A protein surface that mixes helices, strands and loops asks a binder to solve several chemical problems at once. Nonpolar side chains need covering, backbone amides and carbonyls need partners if water is displaced from them, and neighbouring charges must be accommodated. Here the surface belongs to an AAA domain-containing protein from Prevotella amnii, and the binder is a nanobody. Every structure and binding outcome that follows comes from computation, and none has been measured.

The target sequence, which may be one domain of the protein, is: MLLTYQNIDGLTRTGVYISAILAGTLVAERLQTEQTLGLDVTANPKGMAVLHYDTEQSEAQLQENLGKTLRRAGVESVPQFYHSLYLASLSRKDRLKIIRESMALFHHRHGGIHLVVIDGIADLIL

The starting nanobody, numbered sequentially along its chain, is: DVQLVESGGGLVQPGGSLRLSCAASESILSLNLLAWYRQGPGEQRELVAVIFNGDFTIYADSVKGRFTISRDNAKNMVYLLMSNLRPEDTAVYYCNRGSYDPWGQGTQVTVSS

Backbone model:
């Protein structure tokens, strides 16, 4: 069966699901599944780090996507445990260094890591 | 769009200190990160230091313990305090927000006895 992509609020199909997963991790109580596109997302009552690394999108697209994620989660501001880093202008070596060191830093600061999203993983592996 | 202008470079002897400045045309409070890069003669541009929103910093291994990145949100400034300078620190230093925006002119630092 062939699935076609649809843009919803300027997001790609994959990006819409990532936004739904992120939204569910920003709250202490589990969201209703209709708020998260039918996904059962584990809530984050301990406020452990939620890290989003992106190597492909512009800063403007990331800010727009963040706004949509907050609306989906029903929160008005970015939680202090959420960190979104755009790394598009950096070399592969520098991206890996920043990811490794920032993961260690935020694990320590927030008492653990709840979720890591790496958008553009292929640019790191190859 | 945010424009970043580097300044404060110069000629300095080994073991000396310099403070580089990066002036932003708009508030830096909305920026996810700000970074200093450098490019030595015949070399590729490399990351020197990053400051994230808040008080988190990351340094290249070659400058750790000698360089300090900081920011002044009220003045829209980012600084790089360089101490115990070595000849291998000779480079053009650039400030960038880690976006697709073009690089500035940079500021030349020359460490020579």
């Amino acid at each position: 069966m062939l699935l076609t992509y649809q843009n919803i609020d300027g997001l790609t199909r994959t990006g819409v699901y990532i936004s739904a997963i992120l939204a569910g991790t920003l709250v202490a109580e589990r969201l209703q599944t209709e708020q998260t596109l039918g996904l059962d997302v584990t809530a984050n009552p301990k406020g452990m780090a939620v890290l989003h690394y992106d190597t492909e999108q512009s800063e403007a697209q990331l800010q727009e996507n963040l706004g949509k994620t907050l609306r989906r989660a029903g929160v008005e501001s970015v939680p202090q445990f959420y960190h979104s880093l755009y790394l598009a202008s950096l070399s592969r070596k520098d991206r890996l260094k920043i990811i490794r060191e920032s993961m260690a830093l935020f694990h320590h600061r927030h008492g653990g890591i709840h979720l890591v999203v790496i958008d553009g993983i292929a640019d790191l592996i190859l | 769009d945010v424009q970043l202008v580097e300044s404060g470079g110069g000629l300095v002897q080994p073991g000396g200190s310099l403070r580089l400045s990066c002036a932003a045309s708009e508030s830096i409070l909305s920026l996810n990160l700000l970074a200093w890069y450098r490019q030595g003669p015949g070399e590729q541009r490399e990351l020197v230091a990053v400051i994230f929103n808040g008080d988190f910093t990351i340094y290249a291994d070659s400058v750790k313990g000698r360089f300090t990145i900081s920011r002044d949100n009220a003045k829209n400034m980012v600084y790089l305090l360089m101490s115990n300078l070595r000849p291998e620190d000779t480079a053009v230093y650039y400030c960038n927000r880690g976006s697709y925006d073009p690089w500035g002119q940079g500021t030349q630092v020359t460490v020579s006895s």

At the outset, the binder's CDR1 and CDR3 lie along a target strand and loop running from Ser84 to Ala88 and Ser89, while CDR2 rests against the helix bearing Ile98 and Leu105. Each trial alters the parent, the best design so far.

In the first trial, the CDR2 substitutions Asn53→Arg, Gly54→Asn and Ile58→Val are predicted to boost affinity. Positions 53 and 54 previously had no steady partner; now Arg53 grazes the target's Gln63 and Asn54 hydrogen-bonds to its His83. The smaller Val58 leaves Glu101 and Ser102 for Lys97 and Ile98, a plausibly better home for a nonpolar group. The whole binder also shifts, bringing its Phe52 onto the target's Leu87 and its Phe56 onto Leu85, so no single substitution can take the credit. All three are carried forward.

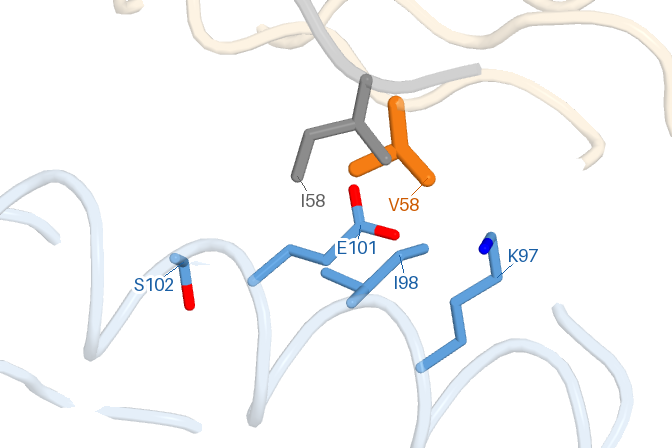
Ile58→Val beside the target's Lys97, Ile98, Glu101 and Ser102, with the old side chain gray, the new one orange and target residues blue. These views use one predicted model apiece and draw its polar contacts as dashes; a bond that most other predictions lack is treated as absent in the text.

With Phe56→Gln, the variant's computed affinity is lower than the parent's. The CDR2 ring had lain across the target's Leu85, Glu101, Ser102 and Leu105. No reliable pose emerges for the variant, but a flexible, polar amide is presumably a poor cover for leucines. Phe56 stays.

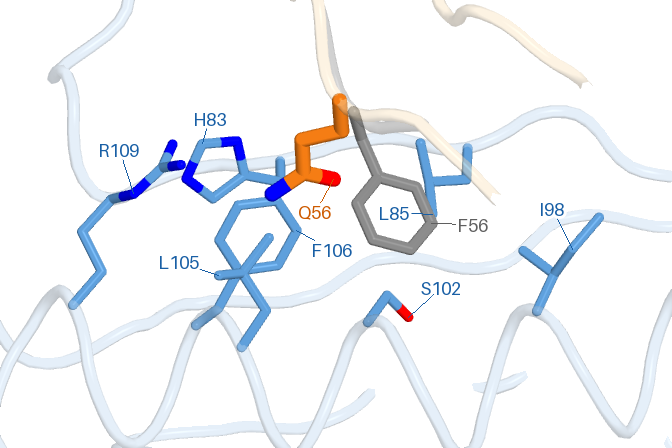
Phe56→Gln, laid onto the parent's pose, near the target's Leu85, Ile98, Ser102, Leu105 and Phe106.

Swap in Arg97→Pro and the model makes the nanobody a weaker binder. In this parent the CDR3 arginine only brushes the target's Ser89, though in the starting design it paired with Glu59. The variant cannot be placed with confidence. Proline removes the charge and constrains the backbone, and either could matter, so Arg97 is retained.

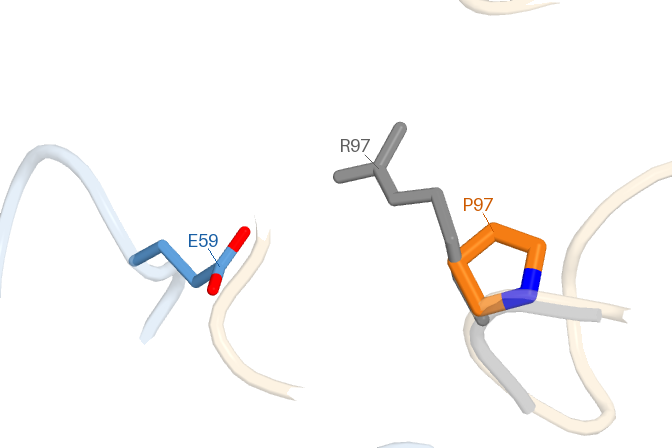
Arg97→Pro beside the target's Glu59.

Carrying Leu33→Asn and Tyr100→Gln, the binder is expected to bind better than the parent. In CDR1, position 33 trades nonpolar contact with the target's Leu90 for a hydrogen bond to the backbone of Tyr86, and the binder's Asn32 regains a bond to the backbone of Ser84. In CDR3, Tyr100 had bonded to Ala88 and rested against it and Ser89, whereas Gln100 merely skims Tyr86. The backbone bonds from CDR1 may outweigh that loss, although the substitutions are not tested apart. This variant becomes the parent.

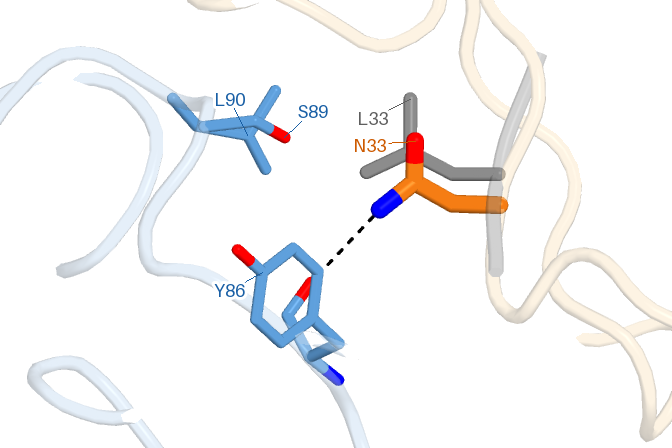
Leu33→Asn beside the target's Tyr86, Ser89 and Leu90.

Modelling Phe52→Val with Gln100→Ser suggests poorer binding. Phe52 spans the target's Leu85, Leu87 and Ile98, while valine reaches only Leu85. Ser100 loses what little contact glutamine had. The binder shifts, and its Asn32 lets go of the Tyr86 backbone. Reduced coverage of the nonpolar cluster is the likelier cause, and the pair is dropped.

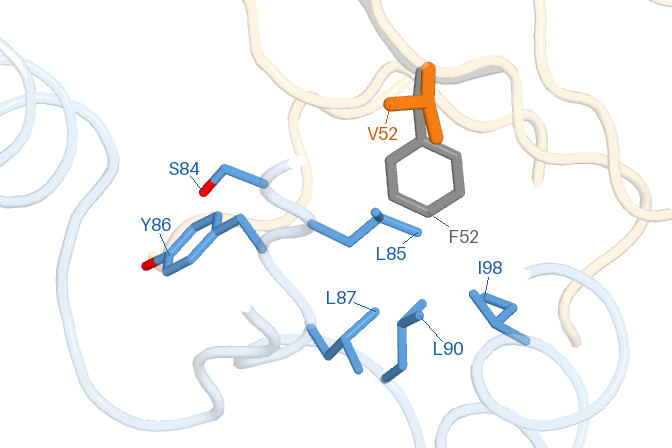
Phe52→Val among the target's Leu85, Tyr86, Leu87, Leu90 and Ile98.

The Asn32→Glu substitution raises predicted affinity. Asparagine had bonded to the target's backbone at Ser84 and Tyr86. Glutamate gives up those bonds, keeps the contacts with Glu59 and the packing against Tyr86, and extends to Leu62 and Gln63, hydrogen-bonding to the latter. The backbone of the binder's Ser30 also engages Gln63. An acid beside Glu59 looks unpromising, but the extra methylene probably lets the carboxylate reach a donor farther along the helix. Glu32 joins the parent.

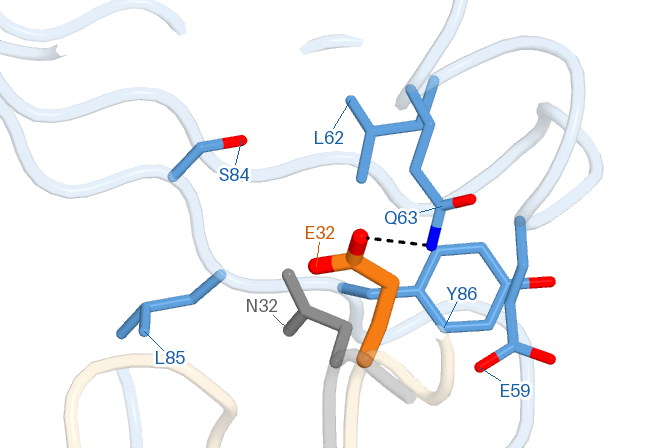
Asn32→Glu beside the target's Glu59, Leu62, Gln63, Ser84 and Tyr86.

With Leu29→Ser, Glu32→Asn and Gln100→Asp together, affinity appears lower than the parent's in the model. Position 29 has no steady partner either way, and position 100 exchanges contact with the target's Ser89 for a glancing touch on Tyr86. Asn32 recovers its bonds to the strand but abandons Leu62 and Gln63, and the bond from the binder's Ser30 goes too. This mirrors the preceding trial, implicating the reversion. The parent stands.

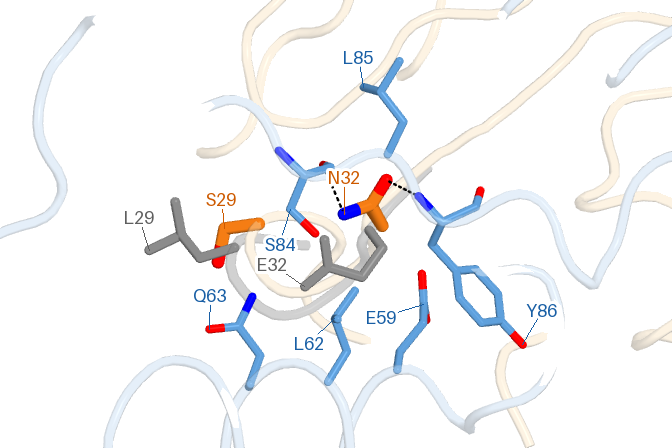
Glu32→Asn and Leu29→Ser, with the target's Glu59, Leu62, Gln63, Ser84 and Tyr86.

Put in Val58→Phe and the nanobody is predicted to bind much like the parent. The ring keeps valine's contacts with the target's Lys97 and Ile98 and adds Glu101, while CDR3 loses hydrogen bonds to Ser89. There seems to be room for bulk here but no net reward for it, and Val58 remains.

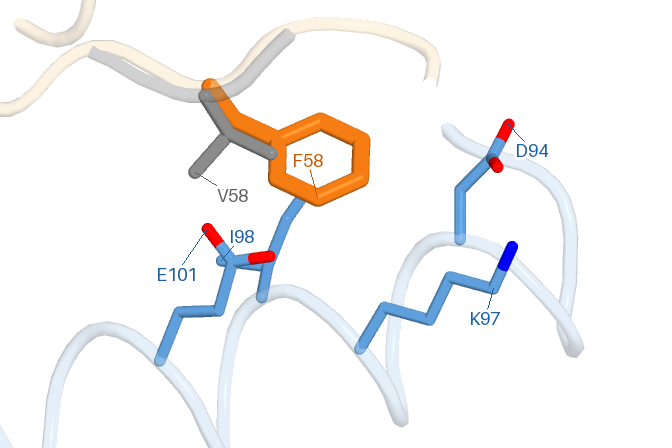
Val58→Phe beside the target's Asp94, Lys97, Ile98 and Glu101.

Bearing Asn33→Ile and Gly98→Asn, the binder is computed to bind far worse than the parent. Asn33 had hydrogen-bonded to the target's Ser89 and Tyr86 backbone, which an isoleucine side chain cannot do. Gly98 in CDR3 sits just within reach of Ser89 and Leu90, where a side chain might crowd the loop. With no trustworthy pose, both explanations are conjecture. Neither substitution is kept.

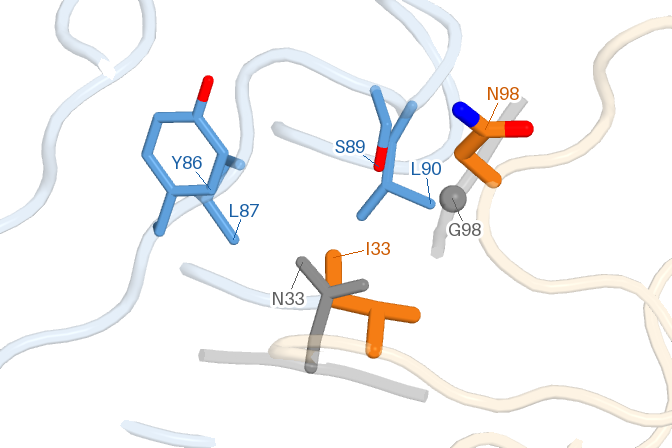
Asn33→Ile and Gly98→Asn near the target's Tyr86, Leu87, Ser89 and Leu90.

Calculations on Val50→Leu, Phe52→Tyr and Arg53→Glu suggest much poorer binding. Leu50 meets the target's Ile98 more fully than valine did. Tyr52 holds Leu85 and Ile98 and bonds to the Tyr86 backbone, but loses Leu87. Glu53 lacks even arginine's light contact with Gln63, and CDR1 loses contacts with Leu62 and Gln63. A hydroxyl in a nonpolar cluster could be responsible, as could a new acid close to the binder's own Glu32. The set is discarded.

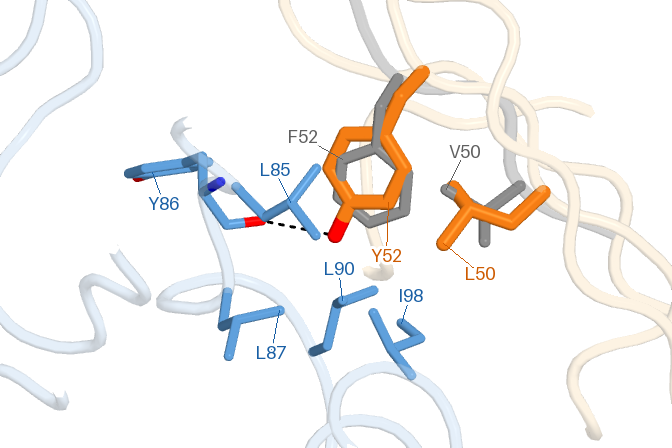
Phe52→Tyr and Val50→Leu among the target's Leu85, Tyr86, Leu87, Leu90 and Ile98.

The combination of Glu32→Asn and Phe56→Leu sharply compromises predicted affinity. Asn32 again falls short of the target's Leu62 and Gln63. Leu56 keeps Leu85, Ser102 and Phe106 but releases Glu101 and Leu105, and the binder's Asn33 loses its bond to Ser89. The drop exceeds that of the earlier trial containing Asn32, hinting that nonpolar character alone does not replace the breadth of a ring. The parent is unchanged.

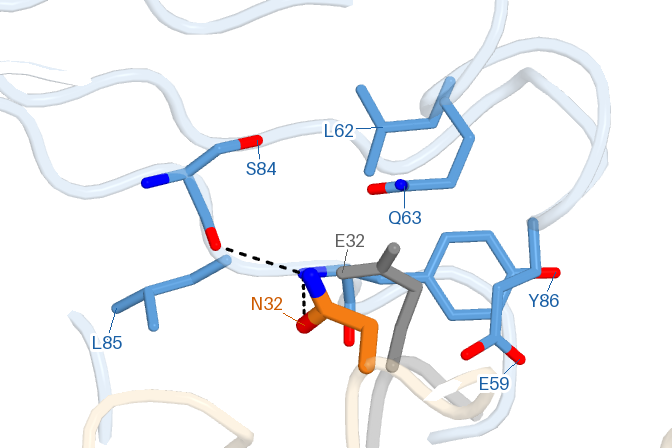
Glu32→Asn beside the target's Glu59, Leu62, Gln63, Ser84 and Tyr86.

For the variant with Asn33→Gly and Asn54→Asp, modelled affinity is far below the parent's. Glycine has no side chain to bond with the target's Tyr86 backbone or Ser89. Asp54 only grazes His83 and Arg109, where asparagine had hydrogen-bonded to His83. The binder moves, and its Glu32 loses much of its hold on the helix. These polar anchors may help fix the binder's orientation, and both asparagines stay.

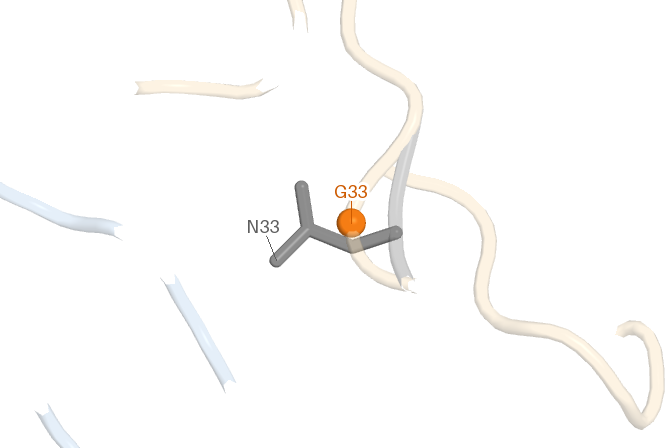
Asn33→Gly, with the old binder laid onto the new pose and no target residue close enough to be drawn.

Introduce Phe56→Thr and Ser99→Tyr, and the prediction is a much weaker binder. Threonine is probably too small and polar to cover the target patch from Leu85 to Leu105 and Phe106. Ser99 in CDR3 had bonded backbone to backbone with the target's Ser89, a close approach that a bulky ring might disturb. The model settles on no dependable pose, and both substitutions are set aside.

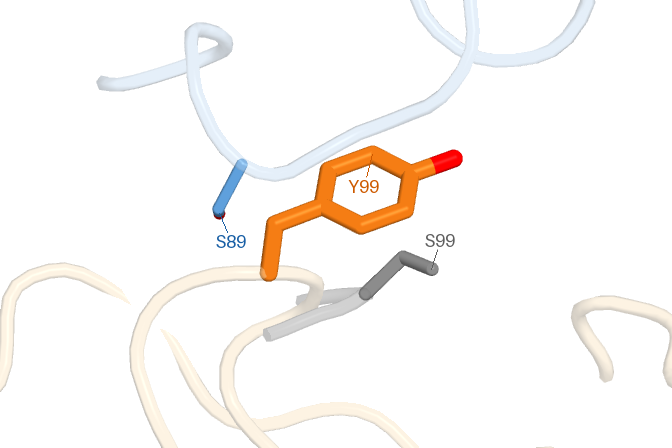
Ser99→Tyr, laid onto the parent's pose, beside the target's Ser89.

With Arg53→Ser and Arg97→Val, the binder is expected to bind far worse than the parent. Arg53 has only marginal contact with the target's Gln63, but Arg97 in this parent forms a salt bridge with Glu59 and a backbone hydrogen bond to Ser89. The variant's placement is uncertain. Loss of the ion pair is a reasonable suspect, since proline at 97 also fared badly. Both arginines are retained.

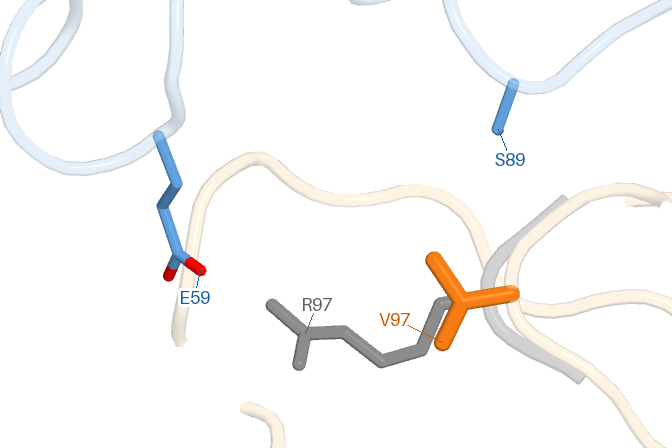
Arg97→Val beside the target's Glu59 and Ser89.

Modelling Ser30→Gly, Glu32→Asp and Phe56→Ile points to much poorer binding. Gly30 no longer makes the backbone bond to the target's Gln63. Asp32 keeps glutamate's charge and the contacts with Glu59 and Tyr86 but, like asparagine, misses Leu62 and Gln63, which argues that length matters here. Ile56 touches only Leu105 and Phe106, leaving Leu85. The penalty cannot be apportioned, and none of the three is adopted.

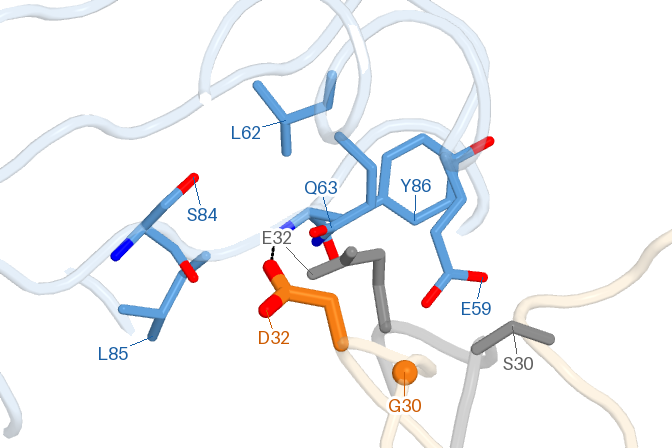
Glu32→Asp and Ser30→Gly, with the target's Glu59, Leu62, Gln63, Ser84 and Tyr86.

The substitutions Leu31→Phe and Asn33→Lys improve predicted affinity. Position 31 only brushes the target's Glu59 before and after. Lys33 gives up asparagine's bond to Ser89, but bonds to the backbone of both Tyr86 and Ala88 and lies against Leu90. Its ammonium group suits backbone carbonyls, and its methylenes supply nonpolar contact as leucine once did. That makes lysine the likelier contributor, though it is not tested alone. Both substitutions are kept.

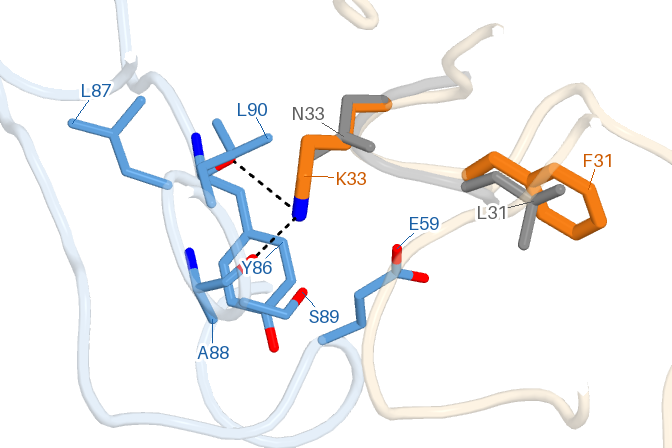
Asn33→Lys and Leu31→Phe, with the target's Glu59, Tyr86, Leu87, Ala88, Ser89 and Leu90.

This last variant is the best overall, with a confidently modelled interface and predicted binding far better than that of the starting nanobody. It carries Leu31→Phe, Asn32→Glu, Leu33→Lys, Asn53→Arg, Gly54→Asn, Ile58→Val and Tyr100→Gln.

Its sequence is: DVQLVESGGGLVQPGGSLRLSCAASESILSFEKLAWYRQGPGEQRELVAVIFRNDFTVYADSVKGRFTISRDNAKNMVYLLMSNLRPEDTAVYYCNRGSQDPWGQGTQVTVSS

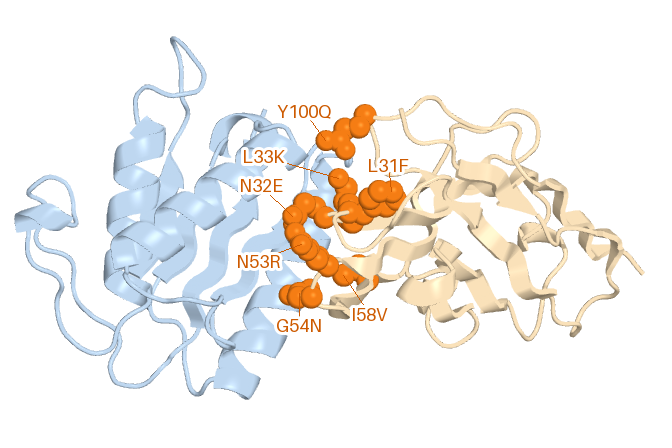
The whole final complex, with the target pale blue, the binder pale orange and side chains that differ from the start as orange spheres.

For this target, the predictions favor a broad nonpolar contact flanked by polar groups of the right reach. In CDR2, they favor phenylalanine at 52, over the target's Leu85, Leu87 and Ile98, and at 56, over Leu85, Leu105 and Phe106. Valine suffices at 58, and asparagine at 54 supplies a bond to His83. In CDR1, they favor glutamate at 32, long enough to reach the target's Leu62 and Gln63, and a hydrogen-bond donor at 33 for the Tyr86 backbone, with lysine in the best design. Salt bridges complete the interface, from the binder's Arg97 to the target's Glu59 and from its framework Asp61 to the target's Lys97.

The predictions disfavor smaller or more polar replacements for either phenylalanine, a shorter side chain at 32, glycine or a purely nonpolar residue at 33, and loss of arginine at 97. Added bulk at 98 or 99, beside the target's Ser89, is also suspect. Most of these warnings rest on combined substitutions, and the cleanest evidence is for Glu32, Phe56 and Arg97.